Side-chain replacements in an antibody Fv against a DUF2922 protein

A surface that mixes hydrophobic side chains with charges and exposed backbone poses a chemical problem: a binder must cover the nonpolar parts while compensating the polar groups that lose their water. The site on this DUF2922 domain-containing protein from Negativicutes was such a surface.

Target sequence: MAKTLEMVFRNTSGKEVTLNVADPKENLTLAEVKVIMQDIVAKNIFTSKTGDFAQVVEARMTSKDTAVLA

Starting Fv: VH: QVQLQQSGPRLVRPSQTLSLTCAISGDSVSSSSALWSWIRQSPSRGLEWLGRTKLGSRWFDDYAVSVKSRITVNPDTSRNQFTLQLNSVTPEDTALYYCARLDSDIRTLNLAFDYWGQGTLVTVSS VL: QSALTQPASVSGSPGQSITISCTGTSWDVGLFIGISWYQQHPDKAPKVLLYEVSKRPSGVSSRFSGSKSGNTASLTISGLQAEDQADYHCSSFVLSRYIVFGGGTKLTVL

Predicted starting complex, target first:
């Protein structure tokens, strides 16, 4: 099962930017992710073409399963 | 082409402040996509990230927990350089000190120390 | 103990392939944001080999490749050459609050 953590921020220009983490650890909670995202904004760690990360928007986990039908 | 040139004393006595300077050419300390960092290396601890500064809406800094109470990283825009101050040093602070640039631009998602200074071996001893 | 674990040493013969692992050891490692690898020859500063898990900077040979699965990142060196004898370090953000290096791996080319 392939999982991707999608961390969505809004930058200083009002555009959404997404930081993706492939194959994150098991049992990752929303609370843990939100703390990390808030810290990323507070510490001004990342920038984008249209500005620094300014606001936490949402976090989501996408899972994909593929089953062979035999 | 970015180059980082280090300077500072190689011998510091216990309890004093270790101060090192990293001069930048080919880039600006005010670059919004760079985290200007200090890293040290010793046989017992390997490479150890110490801290960094970055320009956003203001200067933002961040420091490793192990040194947070004693460290300051300061930018100097007029000289295009940044400095390390480590207070109250002990022999445990003896190490090879590097400055380095970390690219934090999400377009590249680089997050790597792409340019390093030449290193300064600092000995803390009485 | 570092939050990133590497083997202390690996060895290989010229022409062979070797792999160096970098495994997260803390509960927060599953958020590997930005995995990078550095080559360090004696008395020299580290030089970036890979960033973002598997991307190579200009001038780095395609013999160096990287991958990640779960909390383990891997550096593979194919067509091993004498000049590849060096120390290799991995690095990552852990919890995005700080930057951590692995303990380093000494590669010996036999």
């Amino acid at each position: 099962m392939a999982k991707t953590l999608e961390m969505v921020f809004r930058n200083t220009s009002g555009k959404e930017v997404t930081l993706n983490v492939a194959d994150p650890k098991e049992n990752l909670t929303l609370a843990e992710v939100k703390v990390i995202m808030q810290d990323i904004v507070a510490k001004n760690i990342f920038t984008s073409k249209t500005g620094d990360f300014a606001q936490v928007v949402e976090a989501r986990m996408t899972s994909k399963d593929t089953a062979v039908l035999a | 082409q970015v180059q980082l040139q280090q300077s500072g004393p190689r011998l510091v006595r216990p309890s004093q402040t270790l101060s090192l300077t990293c001069a930048i050419s080919g880039d600006s300390v005010s670059s919004s996509s760079a985290l200007w960092s200090w890293i040290r290396q010793s046989p017992s601890r390997g490479l150890e990230w110490l801290g960094r500064t970055k320009l956003g809406s203001r200067w933002f800094d961040d420091y490793a927990v192990s040194v947070k109470s004693r460290i300051t990283v300061n930018p100097d825009t007029s000289r295009n350089q940044f400095t390390l101050q480590l207070n109250s040093v002990t022999p445990e602070d003896t190490a090879l000190y590097y400055c380095a640039r970390l690219d934090s631009d999400i377009r590249t998602l680089n997050l790597a120390f792409d340019y390093w200074g030449q290193g300064t071996l600092v000995t803390v001893s009485s | 103990q570092s939050a990133l674990t590497q083997p202390a040493s690996v060895s290989g013969s010229p022409g062979q392939s070797i792999t160096i692992s970098c495994t997260g050891t803390s509960w927060d490692v599953g958020l590997f944001i930005g995995i990078s690898w550095y080559q360090q020859h004696p008395d020299k500063a580290p030089k970036v080999l890979l960033y973002e898990v598997s991307k190579r900077p200009s001038g780095v040979s395609s013999r160096f490749s990287g991958s990640k699965s779960g909390n383990t990142a891997s550096l593979t060196i194919s067509g091993l050459q004498a000049e590849d004898q060096a120390d290799y370090h991995c690095s990552s953000f852990v919890l995005s609050r700080y930057i951590v290096f692995g303990g380093g791996t000494k590669l010996t080319v036999l």

All structures and binding outcomes here were computed, not measured. Binder residues are marked HC (heavy chain) or LC (light chain), and unmarked residues belong to the target. Numbering is sequential along each chain and follows no antibody scheme. Each variant was made from the running best, initially the starting Fv, and compared with it.

1. HC K54H replaced a CDR-H2 lysine that hydrogen-bonded to N44, lay against N44 and I45, and formed a salt bridge with D52. The predicted effect on binding was negative. The pose shifted, and histidine kept only a hydrogen bond to N44, probably because the short, largely neutral ring lacked lysine's reach and charge.

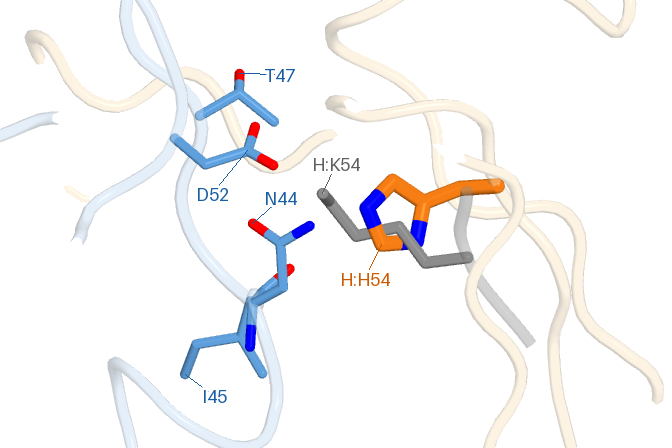
HC K54H beside N44, I45, T47 and D52, with the old side chain gray, the new one orange and target residues blue. Dashes in these pictures mark polar contacts in a single prediction; a bond that most other predictions lack is treated as absent in the text.

2. HC S104Q lengthened a CDR-H3 serine that hydrogen-bonded to the backbone of I45 and paired its own backbone with that of T47. The replacement was modelled as unfavorable. Glutamine rested against F46 but made neither bond, suggesting that the added contact did not repay their loss.

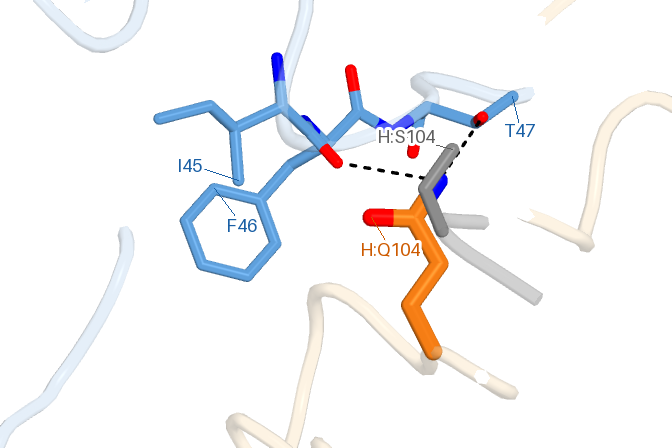
HC S104Q with target I45, F46 and T47.

3. HC S104F put an aromatic ring at the same position beside the I45 and T47 backbone. With it, the binder was predicted to grip the target far less well. No reliable pose emerged; the rigid ring may have been hard to fit so near the target's main chain.

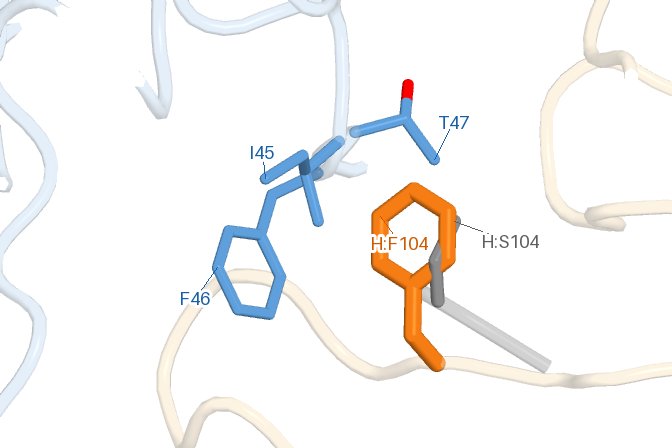
HC S104F laid onto the earlier pose, with target I45, F46 and T47.

4. LC S96T added a methyl group to a CDR-L3 serine that touched I40. Predicted binding held about level, and serine was retained. Threonine made no persistent target contact, so the touch on I40 probably contributed little.

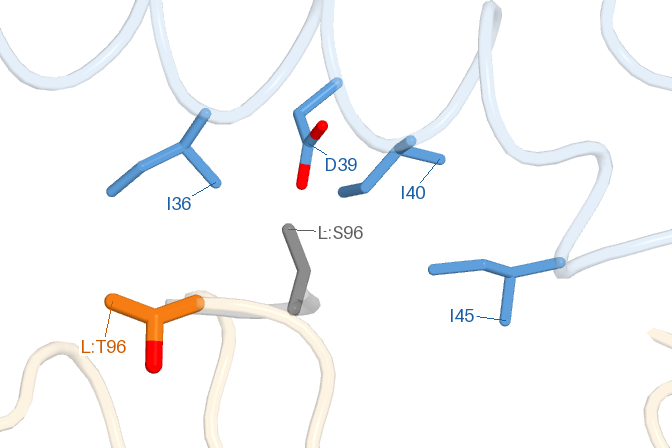
LC S96T with target I36, D39, I40 and I45.

5. HC F60H changed a CDR-H2 phenylalanine that lay against K43 and N44. The computed effect on binding was negative. Histidine stayed against N44 but lost K43, perhaps because a smaller, more polar ring covered that lysine's hydrocarbon stem less well.

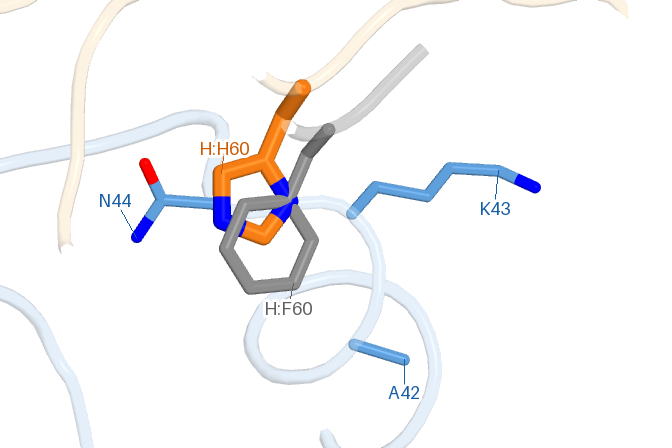
HC F60H with target A42, K43 and N44.

6. HC K54W substituted a bulky indole for the lysine that engaged N44, I45 and D52. The prediction was strongly unfavorable. The variant could not be placed with confidence, leaving crowding and loss of charge as plausible but unconfirmed causes.

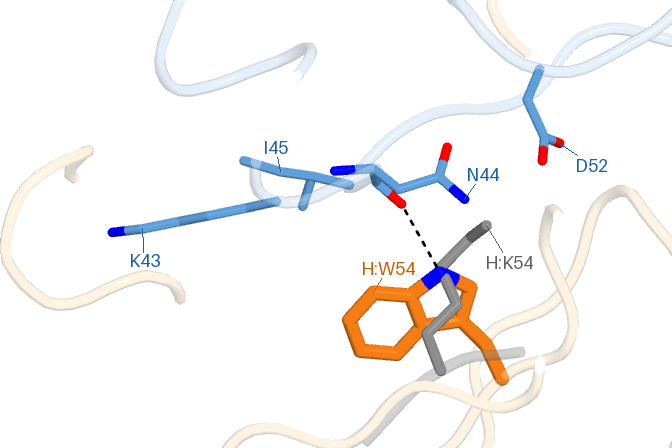
HC K54W with target K43, N44, I45 and D52.

7. HC R52W replaced a CDR-H2 arginine that hydrogen-bonded to the backbone of K43. The binder's expected grip on the target weakened. Tryptophan found no lasting partner, and the bond from HC K54 to the N44 side chain disappeared, as did that from HC S104 to T47. Arginine apparently helped seat the surrounding interface.

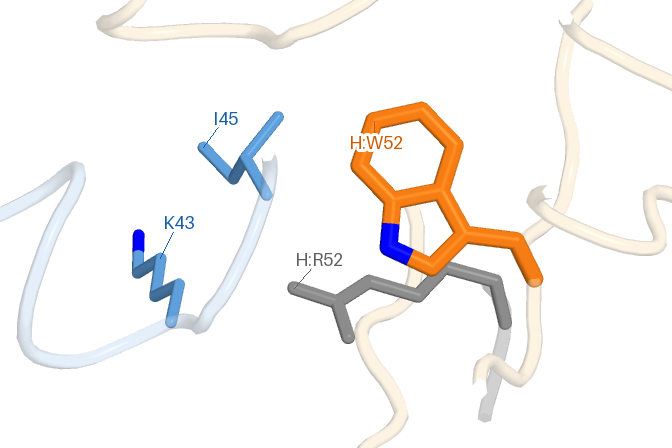
HC R52W with target K43 and I45.

8. LC F93E placed a carboxylate where a CDR-L3 phenylalanine had rested on I45. Predicted binding worsened. The pose was uncertain, but the cost of desolvating a charge beside a hydrophobic side chain offered a likely reason.

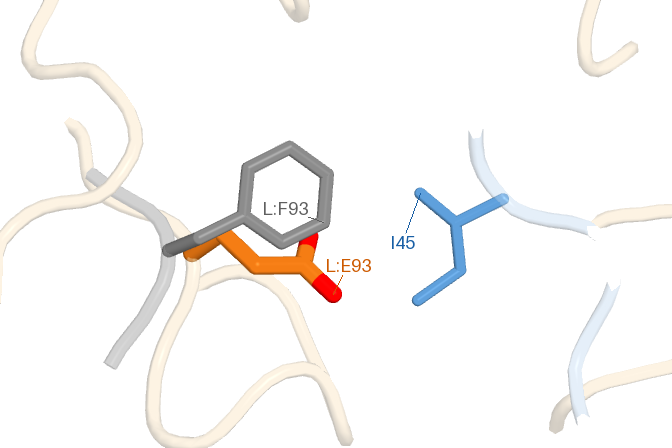
LC F93E with target I45.

9. HC K54D shortened the side chain that bonded to N44 and paired with D52, and reversed its charge. The modelled effect on binding was strongly negative. No dependable pose was obtained. Repulsion from D52 may have compounded the loss of the lysine's interactions.

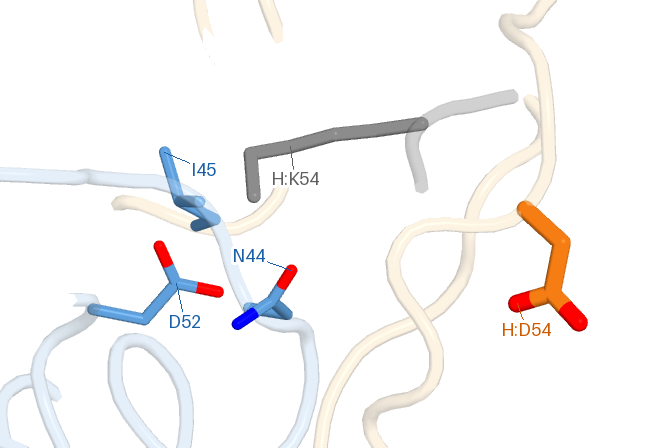
HC K54D laid onto the earlier pose, with target N44, I45 and D52.

10. HC K54G removed altogether the side chain that reached N44, I45 and D52. This was computed to be highly unfavorable, and the pose was again unresolved. Glycine brought neither bulk nor negative charge, so the replacements at this position together implied that lysine itself supplied something valuable.

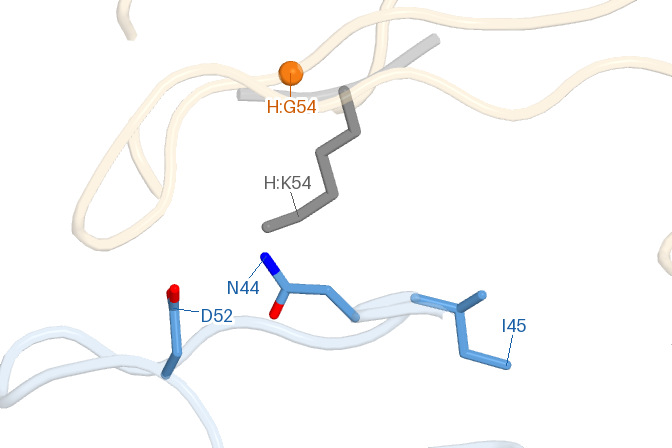
HC K54G with target N44, I45 and D52.

11. HC R52E exchanged the arginine bonded to the K43 backbone for an acid. The binder was predicted to hold the target less well. Glutamate, unable to donate that hydrogen bond, made no stable contact, and HC K54 lost its packing against N44 and I45. New contacts from LC Y98 to K43 and I45 apparently did not compensate.

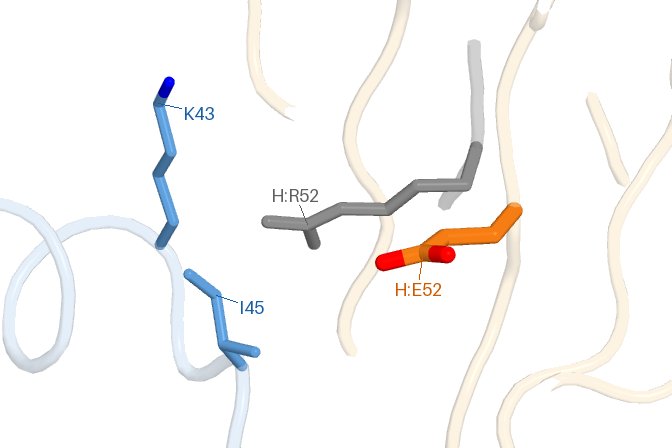
HC R52E with target K43 and I45.

12. HC F60R put a flexible cation in place of the ring against K43 and N44. Computed binding worsened. Arginine did not settle on the target, and HC K54 lost contacts with N44 and I45. As with histidine, the result suggested a preference for a nonpolar ring here.

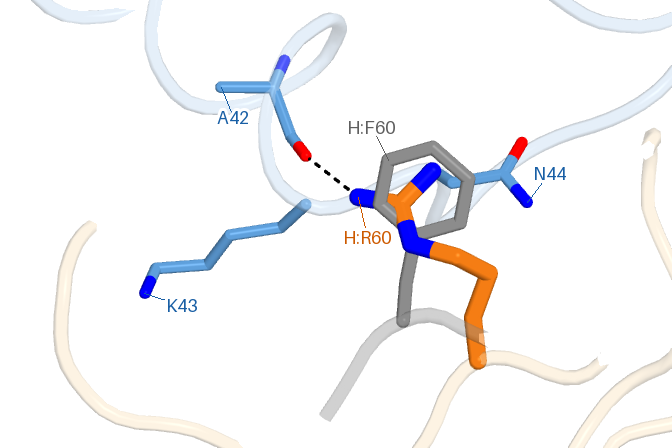
HC F60R with target A42, K43 and N44.

13. LC Y98G removed a CDR-L3 tyrosine side chain that had no consistent target contact. The predicted effect on binding was positive, and the variant became the running best. Glycine did not engage the target either, although nearby LC L95 gained contact with V35. The loop may have settled more easily, but the contacts alone did not establish why.

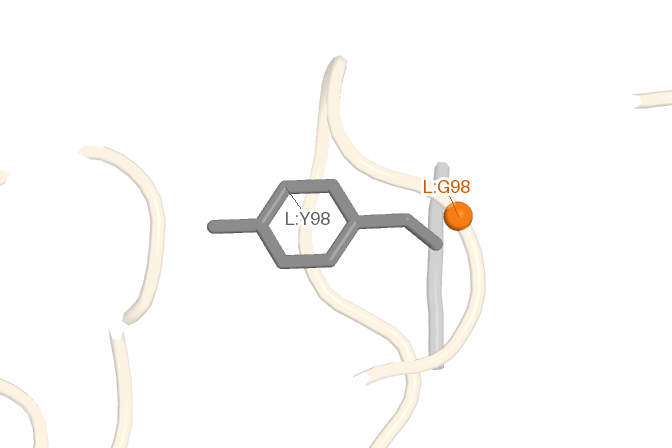
LC Y98G, with no target residue close enough to be drawn.

14. LC S96W enlarged a serine that, in the new running best, only grazed D39 and K43. The replacement was predicted to be favorable and was carried forward. Tryptophan lay against V35 and D39, and its backbone hydrogen-bonded to D39 and K43. HC L35 and HC L111 gained contact with I45, while HC K54 lost its hold on N44. The broad indole probably covered helix surface beyond the reach of serine or threonine, although threonine had been tried only with LC Y98 present.

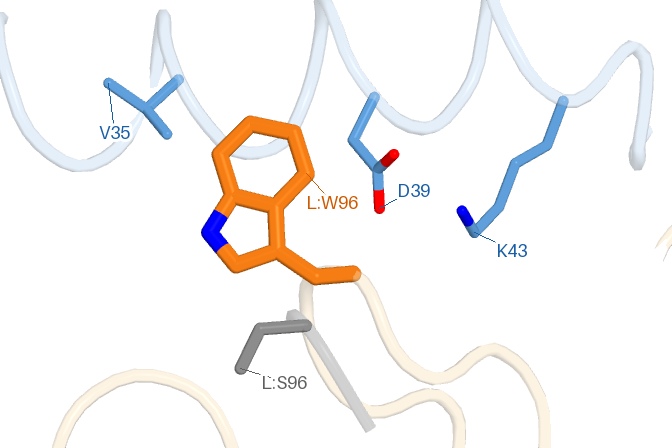
LC S96W with target V35, D39 and K43.

15. HC R107E reversed the charge of a CDR-H3 arginine that lay against K49. Modelled binding improved, making this variant the running best. Glutamate kept the contact and added a hydrogen bond to the K49 backbone, and HC K54 regained a bond to N44. Relief of repulsion between positive charges probably helped, although the glutamate showed no salt bridge.

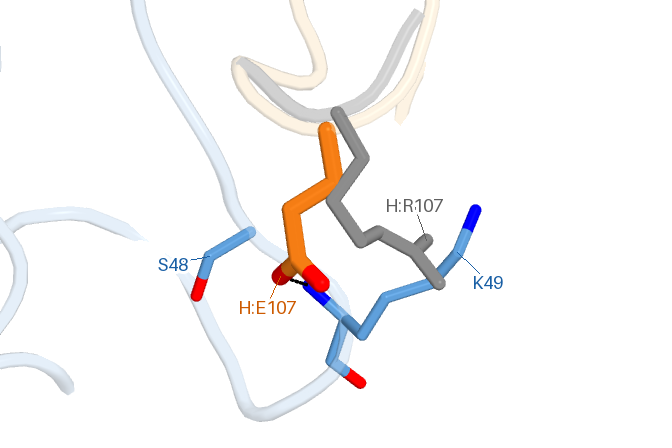
HC R107E with target S48 and K49.

16. HC S104R introduced a long cation at the serine bonded to the I45 and T47 backbone. Essentially no effect on binding was predicted, so serine stayed. Arginine preserved the T47 backbone pairing, ran along I45, F46 and T47, hydrogen-bonded to N44 and formed a salt bridge with D52. HC K54 meanwhile lost its bonds to N44 and D52, suggesting that one cation had merely taken over the other's partners.

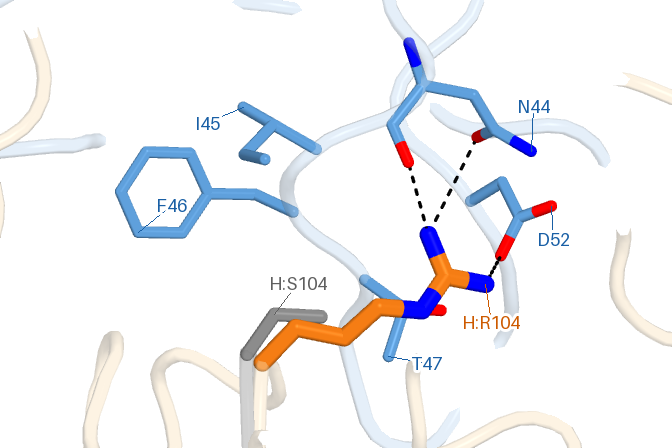
HC S104R with target N44, I45, F46, T47 and D52.

17. HC L35I moved the branch point of a CDR-H1 leucine that touched I45. The binder's predicted grip worsened, and leucine was kept. Isoleucine still reached I45, but HC S104 lost its hydrogen bond to that residue's backbone. Branching nearer the main chain may have disturbed the local fit.

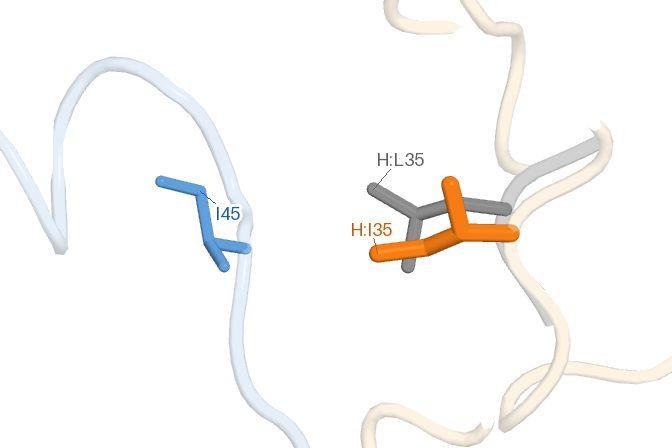
HC L35I with target I45.

The best design overall carried LC Y98G + LC S96W + HC R107E. It was predicted to bind far better than the starting Fv, and its interface was modelled with confidence.

Final Fv: VH: QVQLQQSGPRLVRPSQTLSLTCAISGDSVSSSSALWSWIRQSPSRGLEWLGRTKLGSRWFDDYAVSVKSRITVNPDTSRNQFTLQLNSVTPEDTALYYCARLDSDIETLNLAFDYWGQGTLVTVSS VL: QSALTQPASVSGSPGQSITISCTGTSWDVGLFIGISWYQQHPDKAPKVLLYEVSKRPSGVSSRFSGSKSGNTASLTISGLQAEDQADYHCSSFVLWRGIVFGGGTKLTVL

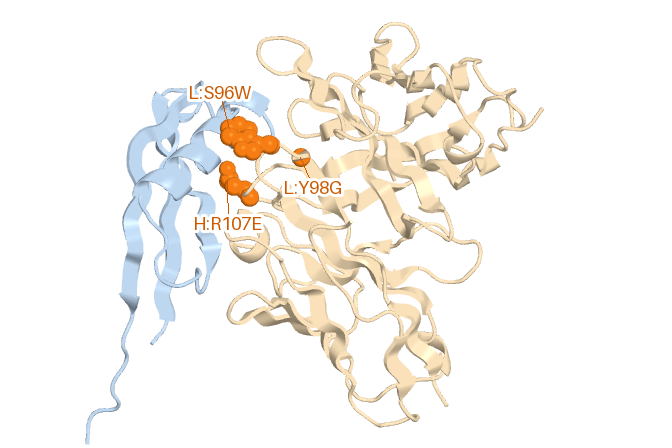
The final complex, with the target pale blue, the binder pale orange and side chains that differ from the start as orange spheres.

The predictions favored a hydrophobic center bordered by well-placed polar groups. At the center, HC L35, HC I106, HC L111 and LC F93 together covered I45, F46 and F53. Along the target helix, LC L95 and a large aromatic at LC 96 covered V35 and D39, with glycine preferred to tyrosine at nearby LC 98.

At the border, the preferred residues were arginine at HC 52 for the K43 backbone, lysine at HC 54 for N44 and D52, phenylalanine at HC 60 against N44, and glutamate at HC 107 beside K49. HC 104 accepted serine or arginine, both of which preserved backbone pairing with T47. The predictions argued against giving up the cations at HC 52 and HC 54, placing polar side chains at HC 60 or an acid at LC 93, putting glutamine or phenylalanine at HC 104, and even moving the branch point at HC 35.